Researcher: The target is a gammaproteobacterial protein containing a methylated-DNA-[protein]-cysteine S-methyltransferase DNA-binding domain. The binder is a nanobody, numbered sequentially along its chain.

Target: MTDRTVFYQTLAGIPQGYYTSYGRLADLCGVHVRQVQAWLRTLPRDTELPWFRIINSQRKITEHPGAPRQYQRLAEEGLIPDDRGRFPLDRYWPTSAPAGQNIKETQVRS

Starting nanobody: QVQLQESGGGLVQAGGSLRLSCAASGTTVSDHNLGWYRQAPGKEREFVATILNTGIINYADSVKGRFTISRDNAKNTVYLQMNSLKPEDTAVYYCAVIILDIGSGGKLTTYWGQGTQVTVSS

In silico complex, binder last:
């Protein structure tokens, strides 16, 4: 199975009402985060893959032209950020992964 | 033709257990993401558990610690072991397989089974 196939399958596997980070997705796929970002940018405009479920390691949406749409898509799934723009920790996927690892780091991984 | 057939539903008292089976034909379960979903009367279908082709497993918060998803590749079957059942678990349970068409840039096709009823009496 190619690295891009693993990326597609993993992205498709993020359940509704959950989200993950670019870094965690990269770790799950065994690739560098820059590759995940590149693959997300090259998704077809009409893709059914849940691109909008990927946010930064601080559990916030990174400012970009699609951010308003991304907020809307997440809100339709019941995902509402707090007043600091952070999405709920209990919806950070996979939920079996230690969420504390990302909290201990001050680096931005996107 | 992809077909999914659920079985193992029924009536059980609260605190009891059931094991659901999803037998697949026309596809290989180890090649795709599969999951269990449920729909109670008057409610939207909700995610219960998924197993990705890579082996990553997900559970809804409401079932964590009580439900276990697994697959048997030799039998081309996915299971949902449901323990410590509650009346709130009463629903029709559906198996789904999500087939990714890489050649179309990631088009997804979801195939659903017919569902199996689970009723948990208080």

Where is the site?

Modeller: It spans the target's first helix, around Y8 to G13, and nearby loops carrying P15, E48 and W93. The structures and binding effects all come from prediction, so they are presumably reasonable guesses, but none is measured.

Researcher: Take T to I at position 50 with I to R at position 56, both in CDR2. T50 grazes target G13, and I56 rests on target L28 and W93.

Modeller: That mutant scores far below the start, with no reliable pose. A charge may suit that hydrophobic patch poorly, but neither swap is isolated.

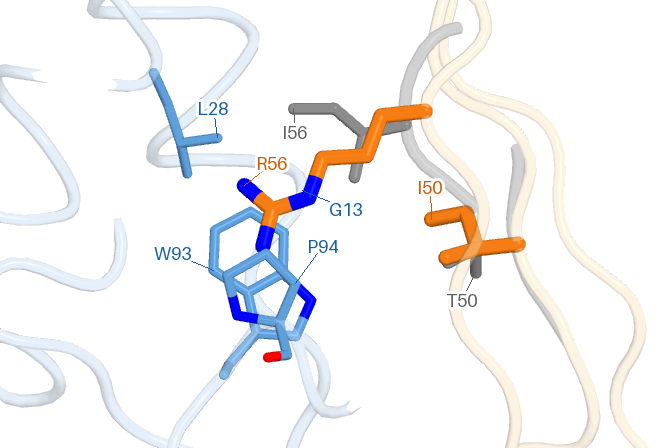
T to I at position 50 and I to R at position 56, overlaid on the earlier pose near target G13, L28 and W93, with old side chains gray, new ones orange and the target blue. Only one of the repeated predictions is pictured each time, with dashes for its possible hydrogen bonds; the text counts only contacts that most of the models share.

Researcher: What about L to Y at position 52 and I to L at position 57? L52 lies against target G13 and W93, while I57 brushes target S96.

Modeller: Predicted binding is much weaker, and the placement becomes uncertain. Tyrosine may be too bulky against the helix, though either swap could be responsible.

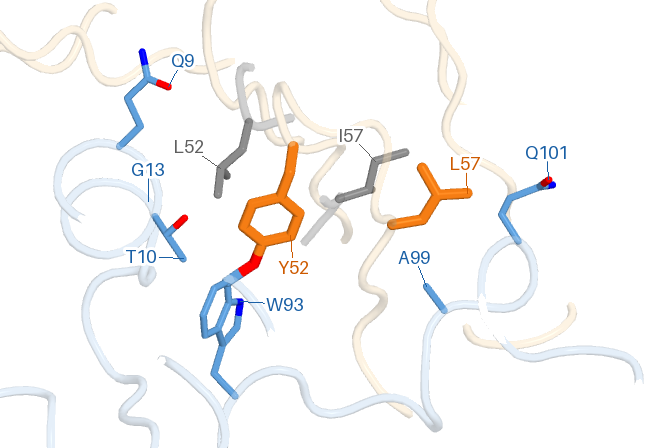
L to Y at position 52 and I to L at position 57, near target T10, G13 and W93.

Researcher: And N to A at position 53, which leans on target Q9?

Modeller: It greatly outperforms the start in silico and becomes the working design. Alanine touches target M1 and Q9, binder D31 gains a backbone hydrogen bond to Q9, and binder D61 no longer sits near the like-charged target D90. A smaller side chain may let the loop settle better.

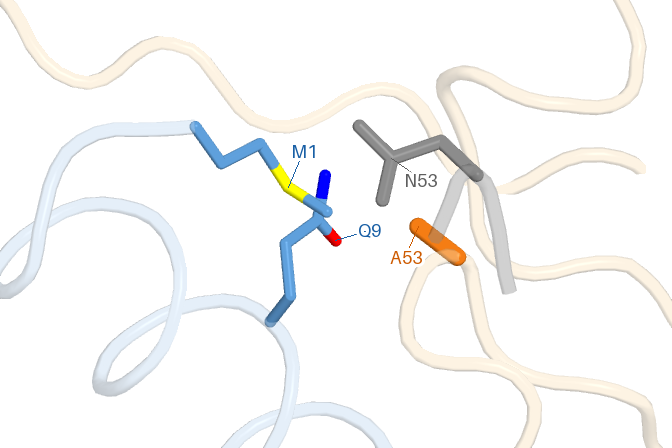
N to A at position 53, with target M1 and Q9.

Researcher: Try L to P at position 52 and T to H at position 54. L52 meets target G13 and W93; T54 skims target M1, V6 and T10.

Modeller: The pair is predicted to destabilize the complex severely, leaving no trustworthy pose. Proline could distort CDR2, or histidine could crowd the helix.

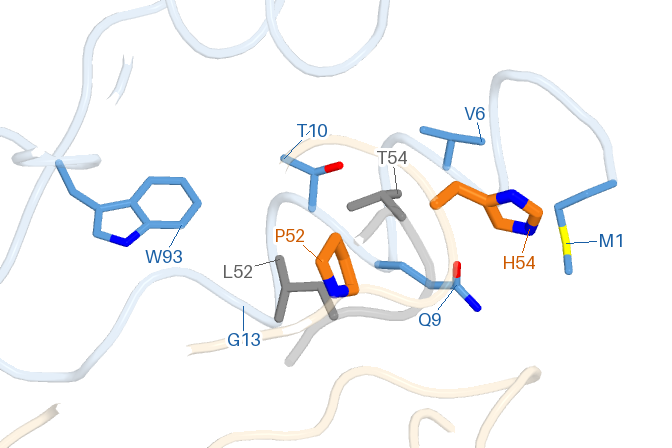
L to P at position 52 and T to H at position 54, near target V6, G13 and W93.

Researcher: How about N to S at position 58? The asparagine contacts target P15 and W93, hydrogen-bonding to the latter.

Modeller: Predicted binding is stronger, so serine joins the working design. It retains the bond and touches target W93 and P94. The pose shifts: binder F47 gains target Y18 and binder T54 gains target V6, while A53 leaves M1. A shorter polar group probably allows this reseating.

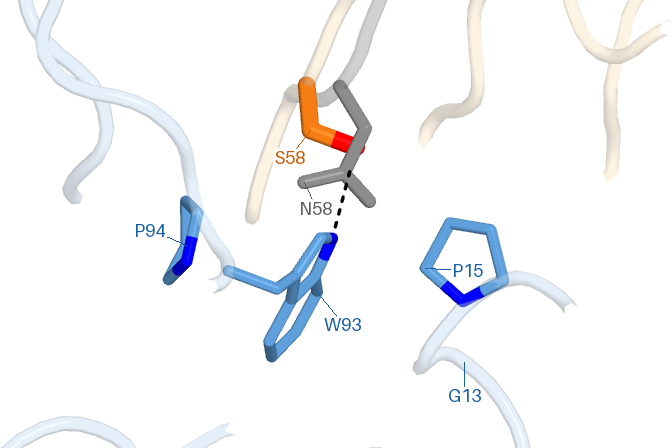
N to S at position 58, with target P15, W93 and P94.

Researcher: Consider N to Y at position 33, in CDR1, with I to W at position 102, in CDR3. N33 hydrogen-bonds to target Q9, including its backbone; I102 covers target T5 and Y8.

Modeller: This scores far below the working design and cannot be placed reliably. Two large rings may overcrowd the helix, but their effects are entangled.

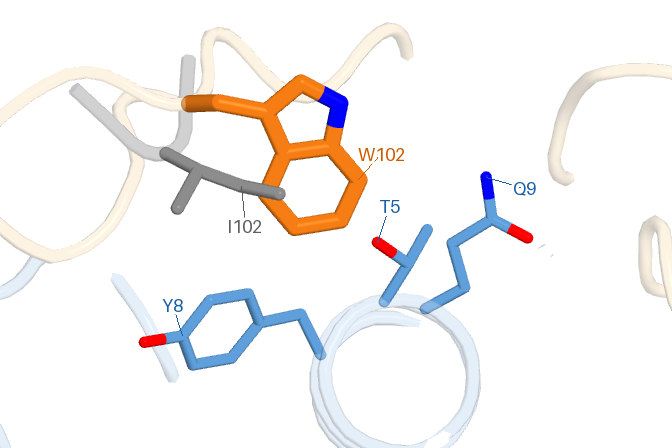
I to W at position 102, beside target T5, Y8 and Q9.

Researcher: And L to Y at position 100, which nestles against target Y8 and Q9?

Modeller: It underperforms heavily in silico. Tyrosine touches target Y8 and L49, the pose moves, and binder G105 loses its backbone bond to target T47. The ring seems to displace CDR3.

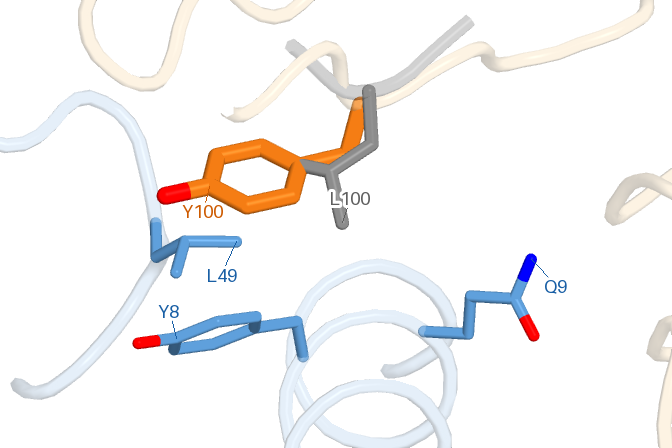
L to Y at position 100, with target Y8, Q9 and L49.

Researcher: What does I to V at position 102 do to its contact with target T5 and Y8?

Modeller: Predicted binding is essentially unchanged, and isoleucine stays. Valine reaches both residues, so the extra carbon appears dispensable.

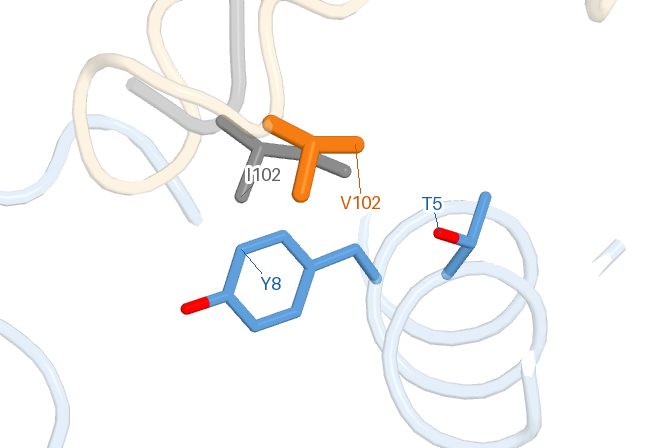
I to V at position 102, with target T5 and Y8.

Researcher: Take N to L at position 33, where the amide bonds to target Q9.

Modeller: The mutant scores far lower. Leucine rests on target G13, and binder T54 leaves target V6. Despite a new salt bridge from binder R71 to target E105, losing the amide's hydrogen bonds probably dominates.

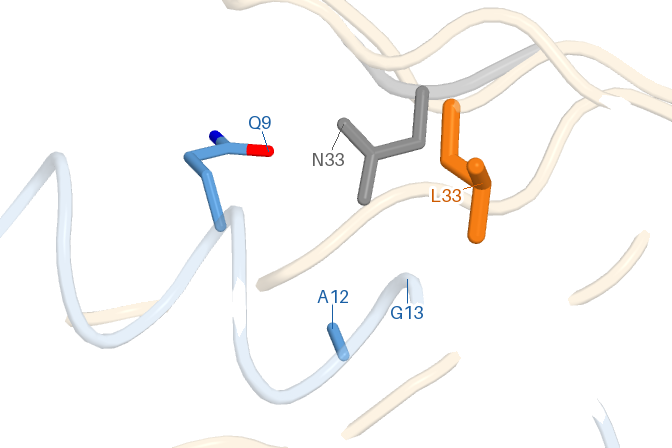
N to L at position 33, near target Q9, A12 and G13.

Researcher: What about K to A at position 107 and L to W at position 108? Both touch target E48, and L108 bonds to it through its backbone.

Modeller: Together they are predicted to destabilize the complex greatly. Alanine makes no lasting contact, while tryptophan spreads over target A12, E48, L49 and P50. The backbone bonds from binder positions 108 and 105 disappear, suggesting that extra packing cannot replace them.

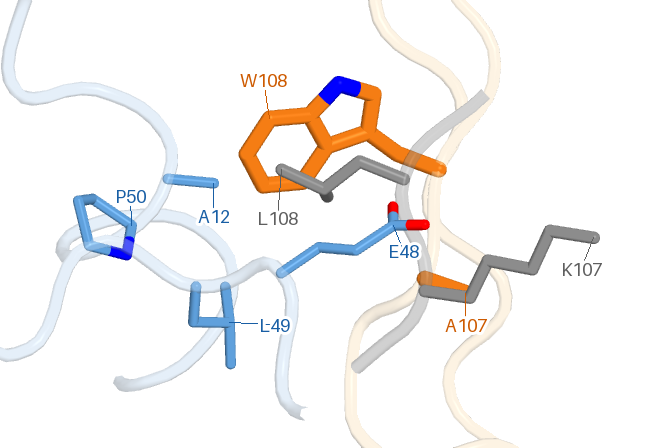
K to A at position 107 and L to W at position 108, near target A12, E48, L49 and P50.

Researcher: And N to T at position 33, again the partner of target Q9?

Modeller: Predicted binding is weaker. Threonine only grazes target Q9 and G13, apparently too short to bond. Binder L52 and K64 gain target T10 and S96, respectively, but T54 loses V6.

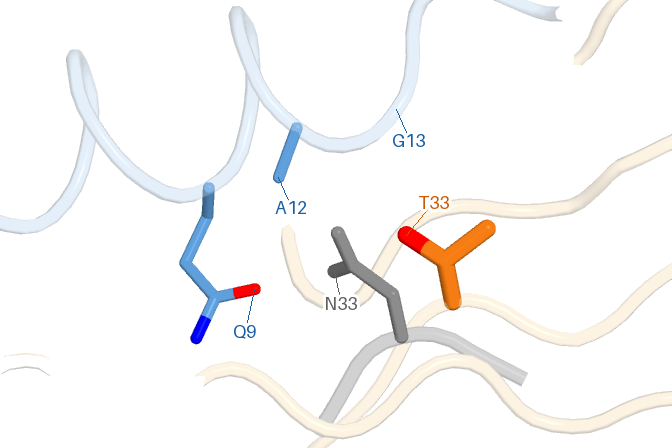
N to T at position 33, near target Q9, A12 and G13.

Researcher: How does G to S at position 103 fare? That glycine has no persistent target contact.

Modeller: It scores level with the working design, which keeps glycine. Serine also stays clear of the target, probably explaining the indifference.

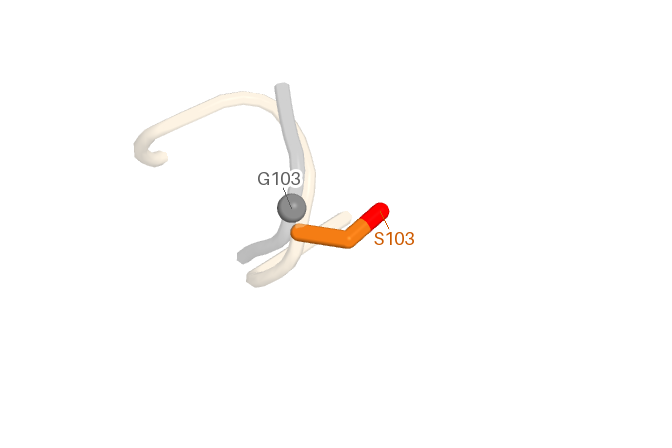
G to S at position 103, with no target residue close enough to draw.

Researcher: Try I to L at position 56 with I to T at position 98. I56 sits on target L28 and W93; I98 makes no regular contact.

Modeller: The pair outperforms the working design in silico, and both are kept. Leucine holds the same partners, and threonine remains off the interface. Binder D61 gains a hydrogen bond to target T95, and binder K64 and L100 gain target S96 and L49, though L52 leaves W93. The fit may adjust subtly, but neither swap can be credited alone.

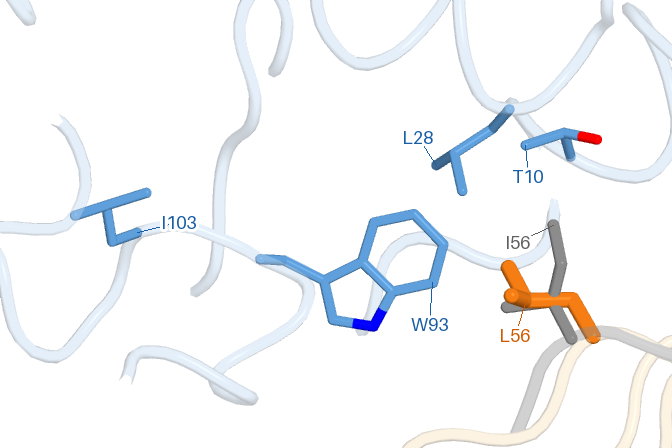
I to L at position 56, with target T10, L28 and W93.

Researcher: What about N to Y at position 33 alone? The asparagine still bonds to target Q9's backbone.

Modeller: Predicted binding is far weaker. Tyrosine lies on target A12 and G13, bonding to G13's backbone instead, and binder G106 loses its backbone pairing with target E48. The substitute bond apparently cannot compensate.

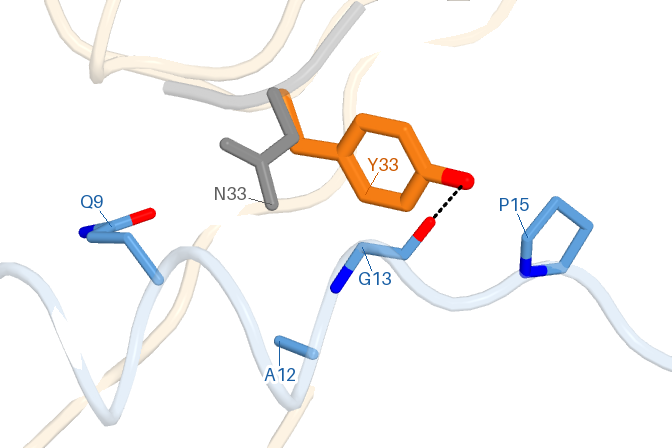
N to Y at position 33, near target Q9, A12 and G13.

Researcher: Consider L to M at position 56 and L to R at position 108. L56 contacts target L28 and W93; L108 touches target E48 and L49, with a backbone bond to E48.

Modeller: That mutant underperforms in silico. Methionine adds target P94. Arginine keeps the E48 bond and adds one to target A12's backbone, but approaches the positive target R53, and binder G106 loses its pairing. Repulsion is plausible, though methionine may contribute.

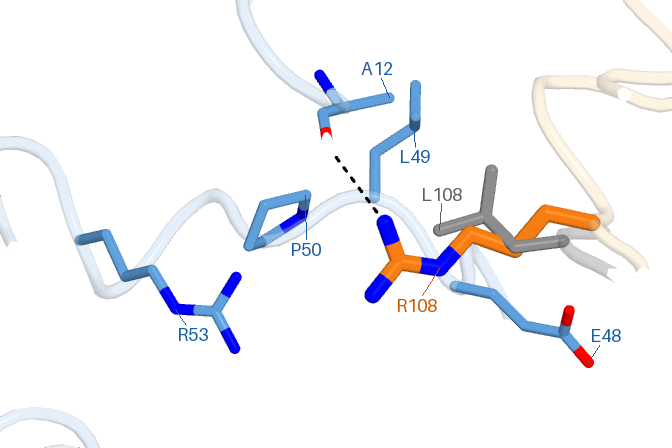
L to R at position 108, near target A12, E48, L49 and R53.

Researcher: And L to F at position 52 with L to F at position 56? The first touches target G13, the second target L28 and W93.

Modeller: It scores far below the working design. F52 adds target T10 and W93, and F56 adds target P94 and I103. Yet binder A53, L100 and G106 lose their hold on target Q9, L49 and E48, respectively. The rings may wedge the surfaces apart.

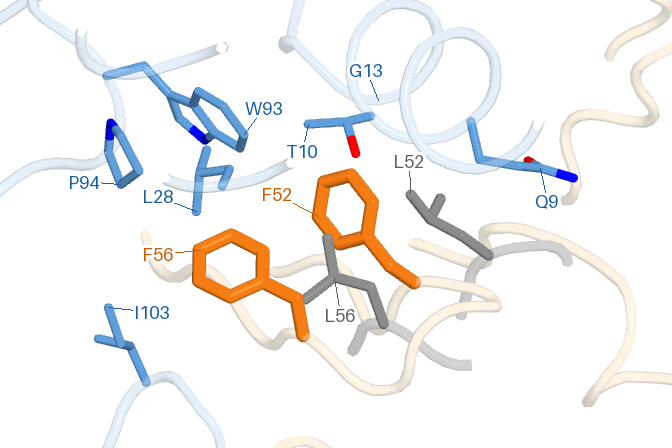
L to F at positions 52 and 56, near target G13, L28 and W93.

Researcher: What of N to S at position 33 and K to H at position 107? N33 bonds to target Q9's backbone, and K107 lies along target E48.

Modeller: These are predicted to destabilize the complex. Histidine touches and hydrogen-bonds to E48, but serine has no stable contact. The missing Q9 bond is the likelier cause, given the other swaps at 33.

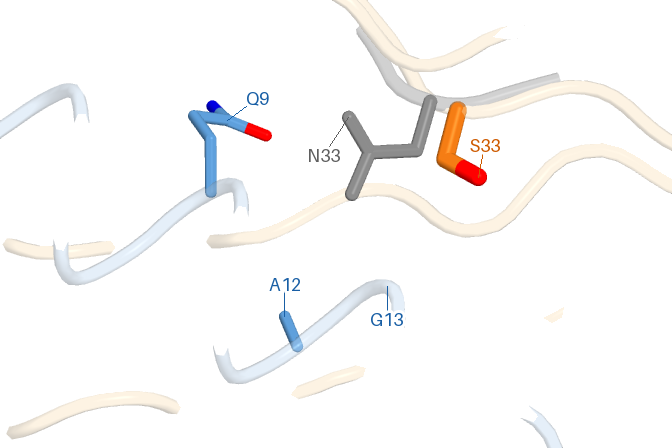
N to S at position 33, near target Q9, A12 and G13.

Researcher: Which design is best overall?

Modeller: The one carrying A53, L56, S58 and T98. It scores far above the start, with a confidently predicted interface.

Its sequence: QVQLQESGGGLVQAGGSLRLSCAASGTTVSDHNLGWYRQAPGKEREFVATILATGLISYADSVKGRFTISRDNAKNTVYLQMNSLKPEDTAVYYCAVTILDIGSGGKLTTYWGQGTQVTVSS

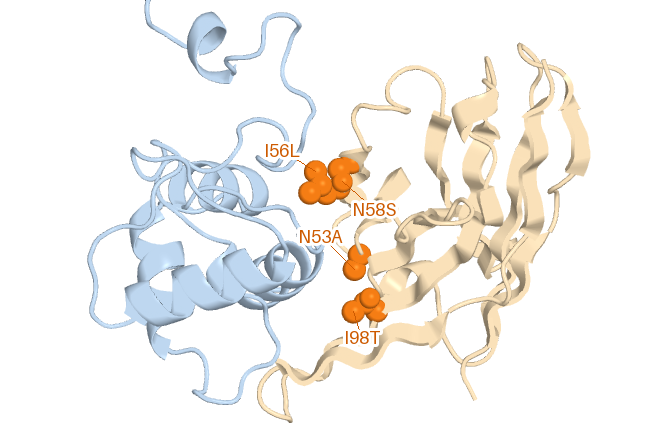
The final complex, with the target pale blue, the binder pale orange and changed side chains as orange spheres.

Researcher: So what does this target want?

Modeller: The predictions favor asparagine at binder position 33, bonding to target Q9's backbone, a small residue at 53, and a short polar one at 58 for target W93. They favor moderate aliphatic side chains at 52, 56, 100, 102 and 108, against target G13, L28, W93, Y8 and L49. CDR3's backbone should keep its bonds to target T47 and E48, while framework F47 covers target P15 and Y18, and D61 and K64 bond to target T95. Avoid replacing N33 or putting tyrosine at 100. Large rings at the other aliphatic positions and arginine at 56 or 108 also look unfavorable, though that evidence comes only from paired swaps.